Researcher: The target is a gamma-glutamylcyclotransferase AIG2-like domain-containing protein from Flavobacteriaceae, possibly a single domain of it: MPHLFTYGTLQDPYIQQQVFGRSLEGSPDVLNGFRISPEKIMGRYLVAEETNSTEDRIEGVVYELEQNELTKADQYEGAAYKKKKVGLKSGKTAWVYIRA

The starting binder is this nanobody: QLQLVESGGGLVQPGGSLRLSCEASGSVDSIYSMAWYRQAPGKQRELVAWISSGGSALYADSVKGRFTISRDNAKNTVYLQMNSLRPEDTAIYYCAANVIRSGRVRFHWGKGTPVTVSS

Co-folded model of the target and the binder:
Amino acid sequence: MPHLFTYGTLQDPYIQQQVFGRSLEGSPDVLNGFRISPEKIMGRYLVAEETNSTEDRIEGVVYELEQNELTKADQYEGAAYKKKKVGLKSGKTAWVYIRA
Amino acid sequence: QLQLVESGGGLVQPGGSLRLSCEASGSVDSIYSMAWYRQAPGKQRELVAWISSGGSALYADSVKGRFTISRDNAKNTVYLQMNSLRPEDTAIYYCAANVIRSGRVRFHWGKGTPVTVSS
């Protein structure tokens, strides 16, 4: 079961219902070595960037998805994002969307 | 047992201001993220503003520069300051929160507070 670390609109249950067909139940977690970029995608959407600084972190929510749901998340985020596999503070391995 | 209670809605003239409040009550471990949504008659519910636990805010383009979201973590309360209101801002405004309870994050909706912008 893939894990997805979220920091933006995929935490929105209205979006979750439209993208996945269900509301998700998640867990709080932290992504170290990343920050929310000061430069938003299209001037509007938050995007994570890797800094590898021990002082940078993003607080977010981790969801457990089925593989077909991860594909739907890719379609929702679109060409402006790509996903990267990362280790979280909890020890979980998860996907995170970053700038393409 | 968890409830989100909105207040501050009402009737206001164009160009006016309102401040919405939403207080989370009941058994919560913590509120993780909070948001305001709105739904006008015949339209889909849309995100207006969202604020993370770390204070990062995101706004719909239609309200950017006019609305400000803020939170008071000590009171489990989120606010929406709405300035320079327009007739197209007329909607039911819903508070929402991602809430940590027993180590799990769940999303909760408020009941909504109506806002009417009209002469």

How does it sit?

Modeller: Every structure and outcome here is computed rather than measured. Numbering runs sequentially along each chain, without an antibody scheme. In CDR1, Tyr32 lies against target Pro28 and Glu59 to Val61, and Ser33 hydrogen-bonds to target Gln11. In CDR2, Trp50 and Leu58 meet target Leu46. CDR3 follows target Glu25 to Pro28, while the framework reaches target Asp12, Tyr14 and Arg44.

Researcher: What happens with the binder substitutions Tyr59Ala, Asn98Asp and Arg104Tyr?

Modeller: Together they are expected to hurt. No reliable pose emerges. Arg104 gives up a salt bridge to target Glu25, while Tyr59 and Asn98 have little or no contact to lose, but the cause cannot be isolated.

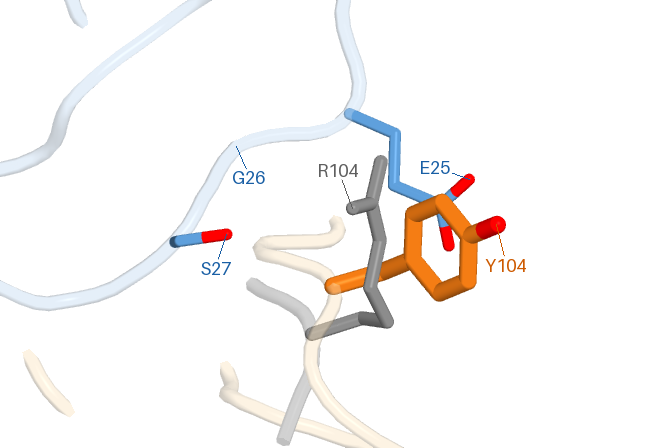
Arg104Tyr is overlaid on the earlier pose near target Glu25 to Ser27, with the old side chain gray, the new orange and the target blue. The close-ups each come from a single predicted structure, whose polar contacts are dashed; a bond that most other predictions lack is treated as absent in the text.

Researcher: And Ser53Asp?

Modeller: It is predicted to bind more weakly. The serine hydrogen-bonds to target Glu59, which an aspartate might repel, though the candidate's placement is uncertain.

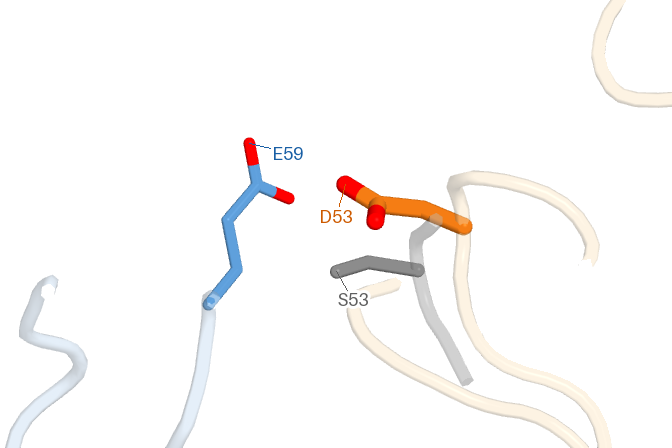
Ser53Asp is shown beside target Glu59.

Researcher: What about Gly54Arg with Gly103Gln?

Modeller: The modelled interface deteriorates, leaving no dependable pose. Gly54 only grazes target Glu59, and Gly103 target Ser27 and Pro28. These loops may need glycine's small size or flexibility.

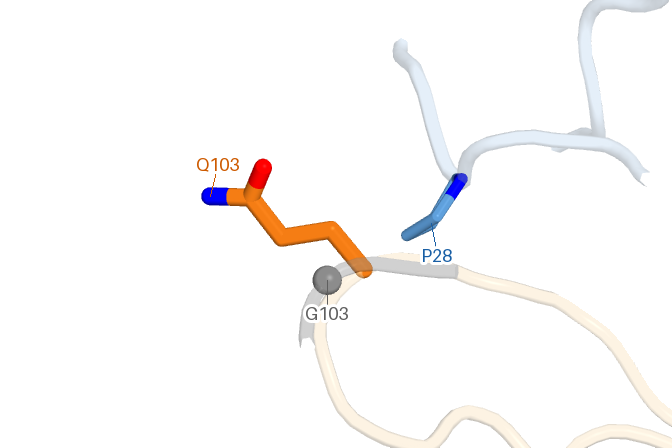
Gly103Gln appears beside target Pro28.

Researcher: Ser53Asn, Arg104Trp and Phe107His?

Modeller: This candidate is expected to bind more weakly. The original residues touch target Glu59, Glu25 and Pro13, respectively. Their replacements cannot be placed reliably, so any could be responsible.

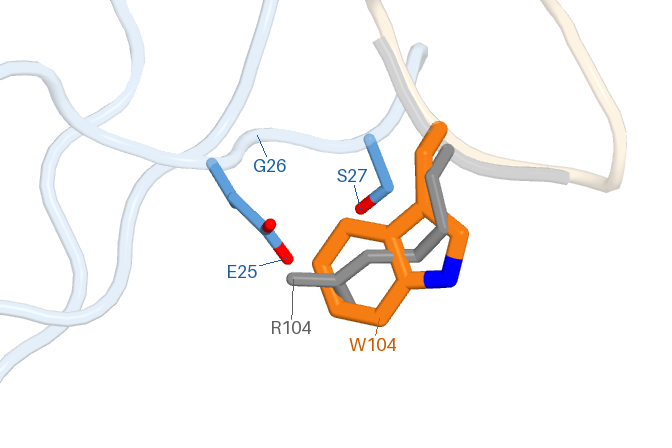
Arg104Trp is drawn with target Glu25, Gly26 and Ser27.

Researcher: How about Ser33Arg with Arg104Val?

Modeller: The pair is expected to hurt, and the pose becomes uncertain. Arginine may be too long for the serine's place beside target Gln11, and valine cannot form a salt bridge with target Glu25.

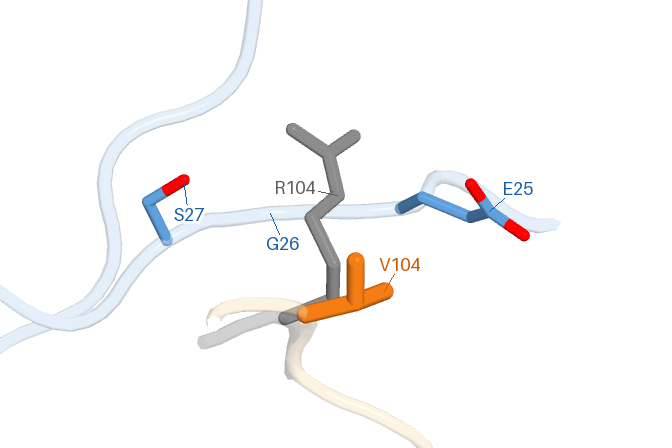
Arg104Val is shown near target Glu25 to Ser27.

Researcher: Phe107Glu alone?

Modeller: Predicted binding weakens. The phenylalanine rests on target Pro13, and aromatic rings stack well against proline. A carboxylate probably suits that nonpolar surface poorly, although no firm pose confirms it.

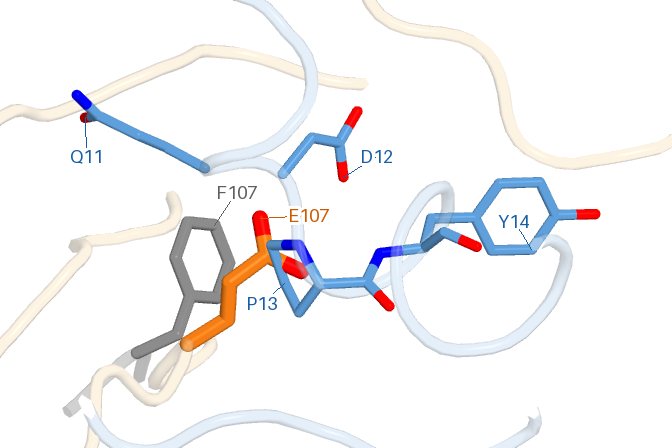
Phe107Glu is overlaid on the earlier pose beside target Gln11 to Tyr14.

Researcher: Tyr32Leu, Arg104Asp and Phe107Ile?

Modeller: The modelled interface deteriorates, with no settled placement. Leucine lacks the hydroxyl of Tyr32, a residue that hydrogen-bonds to the target's Gly60 backbone. Aspartate may also repel target Glu25, and target Pro13 loses its aromatic partner.

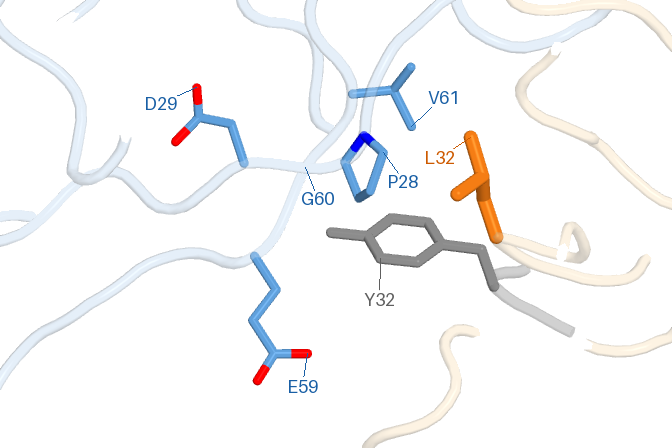
Tyr32Leu is overlaid on the earlier pose near target Pro28 and Glu59 to Val61.

Researcher: What do Tyr59Glu and Arg104Leu do?

Modeller: Predicted binding is about unchanged, so the start remains the best design so far. Position 59 makes no lasting contact either way. Leucine still leans on target Glu25 without the salt bridge, suggesting that the bridge is dispensable here.

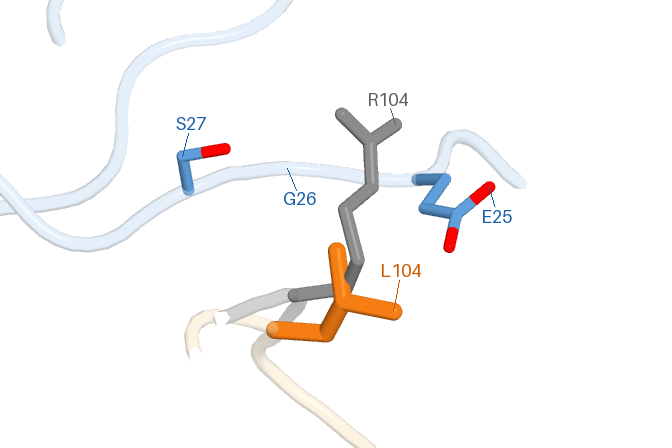
Arg104Leu appears with target Glu25 to Ser27.

Researcher: Tyr32Asn with Arg104Lys?

Modeller: This candidate is predicted to bind far more tightly and becomes the best design so far. Asn32 gives up much of tyrosine's packing, keeps target Val61 and hydrogen-bonds to the target backbone at Glu59 instead of Gly60. Lys104 retains the salt bridge. Binder Ser56 and Leu58 gain contacts with target Ile36 and Lys40, respectively, while binder Ser53 loses its hydrogen bond. The smaller residue at 32 may let CDR2 settle differently, but neither substitution is tested alone.

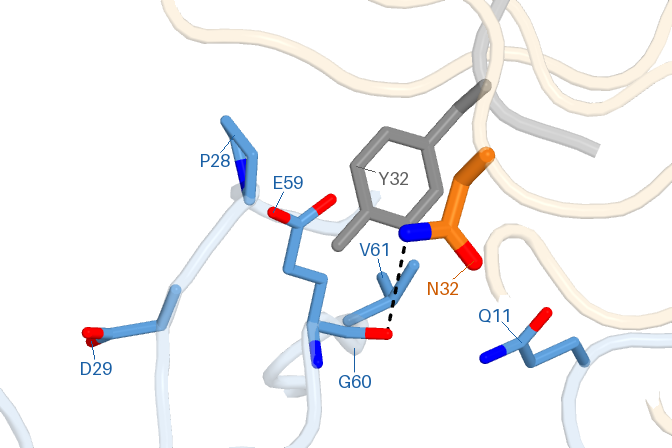
Tyr32Asn is shown among target Gln11, Pro28 and Glu59 to Val61.

Researcher: From that design, Leu58Glu and Lys104Ser?

Modeller: They are expected to hurt. Glu58 keeps target Tyr45 and Leu46 and hydrogen-bonds to the latter's backbone, but loses target Lys40. Ser104 reduces the salt bridge to a hydrogen bond. Partly burying the glutamate's charge may cost more than its new bond returns.

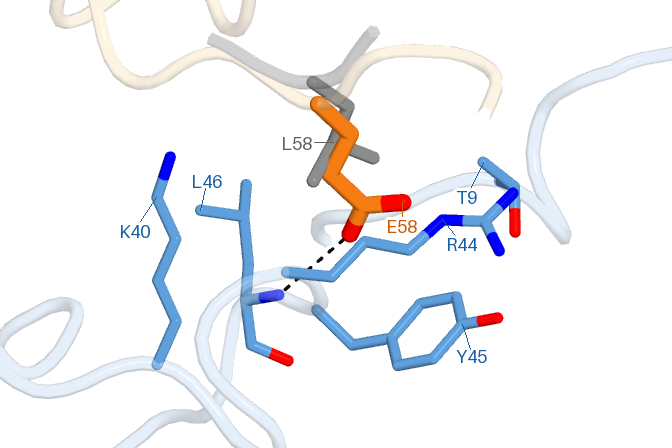
Leu58Glu is drawn with target Lys40, Tyr45 and Leu46.

Researcher: Asn32His, Ser33Phe and Phe107Leu?

Modeller: The modelled interface deteriorates sharply, and no trustworthy pose remains. Rings replace small residues that hydrogen-bond to target Glu59 and Gln11, possibly crowding CDR1, while the ring against target Pro13 disappears.

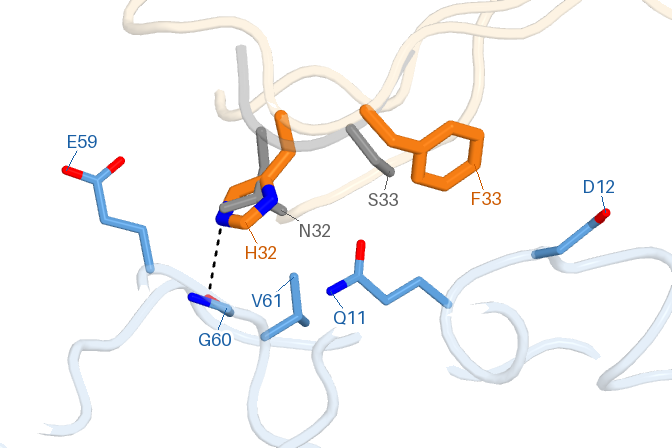
Asn32His and Ser33Phe appear near target Gln11, Asp12 and Glu59 to Val61.

Researcher: And Ser33Leu with Ala57Trp?

Modeller: Much weaker binding is predicted. Leu33 only brushes target Gln11, and Trp57 lies against target Lys40 where alanine makes a backbone hydrogen bond. The added packing seems a poor exchange for hydrogen bonding at both positions.

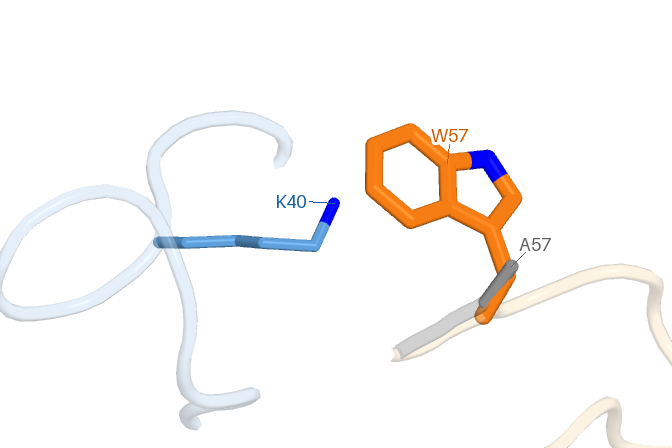
Ala57Trp is shown beside target Lys40.

Researcher: Leu58Phe?

Modeller: It is expected to make little difference and is not kept. The ring holds on to target Tyr45 and swaps target Lys40 and Leu46 for Thr9 and Arg44, apparently an even trade.

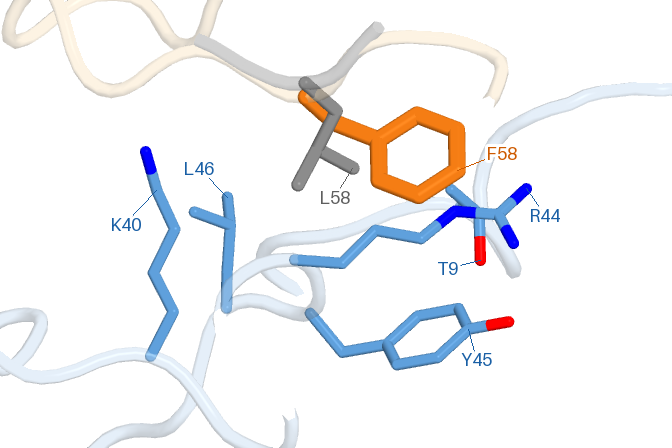
Leu58Phe appears among target Thr9, Lys40 and Arg44 to Leu46.

Researcher: What about Asn98Ser?

Modeller: It is expected to hurt greatly. Asn98 only skims target Gln11, and serine makes no stable contact, which hardly explains so large a change. The effect may be indirect, since binder Trp50 loses target Tyr7 and binder Ser56 loses target Ile36.

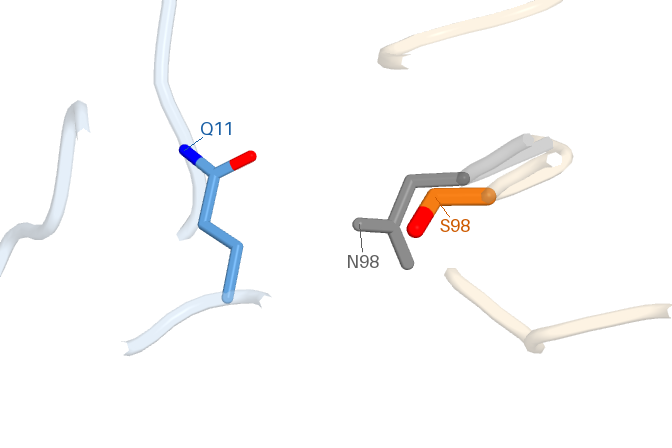
Asn98Ser is drawn beside target Gln11.

Researcher: Trp50His with Val105Leu?

Modeller: The candidate is predicted to bind far more weakly and cannot be placed with confidence. Trp50 covers target Tyr7, Gly8 and Leu46, while Val105 pairs backbones with target Gly26 and nestles against target Ser27, Pro28 and Val61. Histidine may cover too little, or leucine may fit poorly.

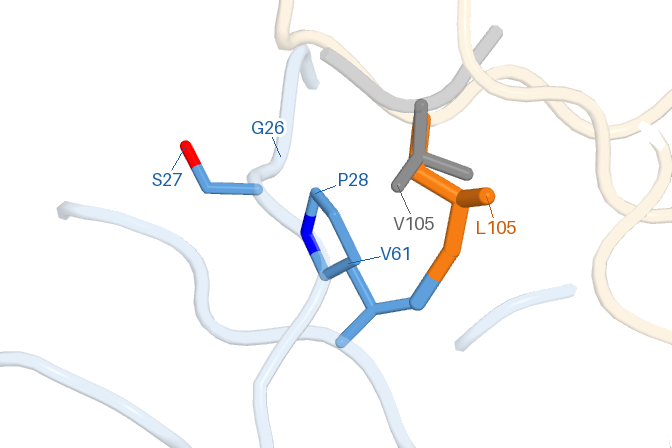
Val105Leu is shown with target Gly26 to Pro28 and Val61.

Researcher: Ser56Val and Lys104Tyr?

Modeller: The modelled interface deteriorates markedly. Val56 keeps target Ile36 but loses target Leu46, and Tyr104 trades the salt bridge for a faint touch on target Glu25 and Gly26. Since the earlier Leu104 candidate tolerates losing that bridge, charge alone may not explain this.

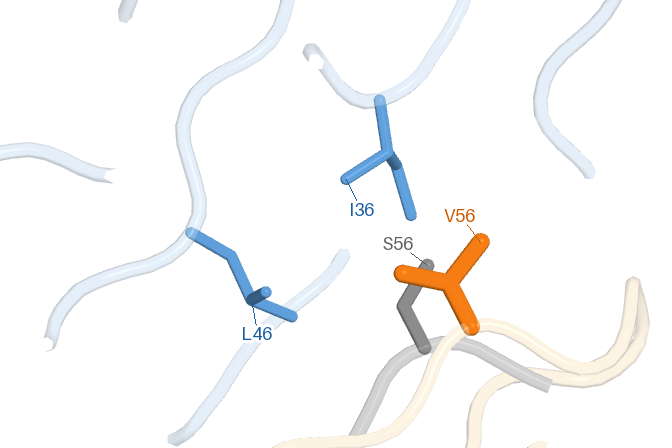
Ser56Val appears with target Ile36 and Leu46.

Researcher: Trp50Ser by itself?

Modeller: Predicted binding is far weaker, with no convincing pose. Serine presumably cannot span the target surface at Tyr7, Gly8 and Leu46, and here the loss traces to replacing the tryptophan alone.

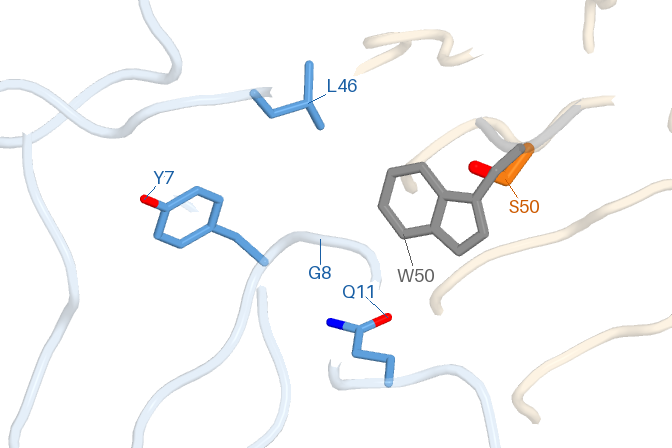
Trp50Ser is overlaid on the earlier pose near target Tyr7, Gly8, Gln11 and Leu46.

Researcher: Ser52Thr?

Modeller: The modelled interface improves, making this the best design so far. Serine grazes target Ile36, whereas threonine grazes target Tyr7 and Leu46. Binder Trp50 shifts its packing from those last residues to target Gln11 and Asp12, and binder Ser53 regains its bond to target Glu59. The extra methyl may work by repositioning its neighbours.

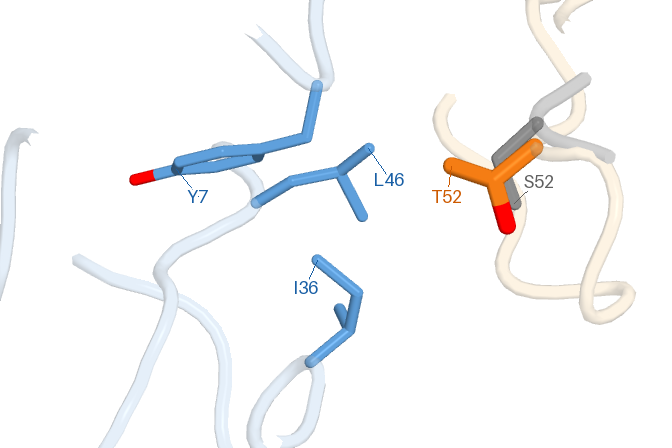
Ser52Thr is drawn with target Tyr7, Ile36 and Leu46.

Researcher: On top of that, Leu58Met, Ile100Phe and Arg106Lys?

Modeller: Together they are expected to help, and they are kept. Met58 lies along target Arg44, Tyr45 and Leu46, where leucine now meets Thr9 and Leu46. Phe100 keeps isoleucine's contact with target Pro28, and position 106 has no lasting contact before or after. Binder Trp50 gains a hydrogen bond to the target's Tyr7 backbone, and binder Asn98 one to target Tyr63. Better packing is plausible, but no single substitution can take the credit.

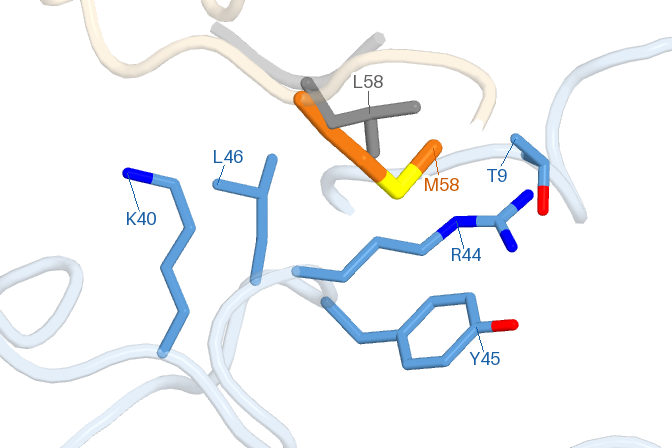
Leu58Met is shown among target Thr9, Lys40 and Arg44 to Leu46.

Researcher: Which design is best overall?

Modeller: The one carrying Tyr32Asn, Ser52Thr, Leu58Met, Ile100Phe, Arg104Lys and Arg106Lys. It has a confidently modelled interface and is predicted to bind far more tightly than the start: QLQLVESGGGLVQPGGSLRLSCEASGSVDSINSMAWYRQAPGKQRELVAWITSGGSAMYADSVKGRFTISRDNAKNTVYLQMNSLRPEDTAIYYCAANVFRSGKVKFHWGKGTPVTVSS

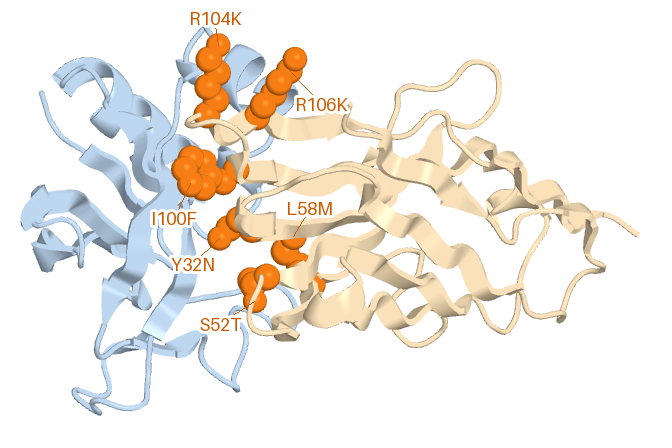
The whole final complex shows the target in pale blue, the binder in pale orange and the changed side chains as orange spheres.

Researcher: What does this target want from a binder?

Modeller: The predictions favor compact polar residues around target Gln11, which ends up hydrogen-bonded to binder Asn32, Ser33 and Asn98. They favor tryptophan at binder position 50, with threonine at 52, and nonpolar side chains nearby: Met58 along target Arg44 to Leu46, Phe100 and Val105 on target Pro28, and Phe107 on target Pro13. The framework contributes too, with Tyr37 hydrogen-bonding to target Asp12 and Asp61 pairing with target Arg44, though neither is varied.

Single substitutions argue against shrinking binder Trp50 or Asn98 to serine and against acids at binder positions 53 and 107. Bulk at binder position 33 also looks unfavorable, but that evidence comes only from combined substitutions, as does the support for Asn32, Met58 and Phe100.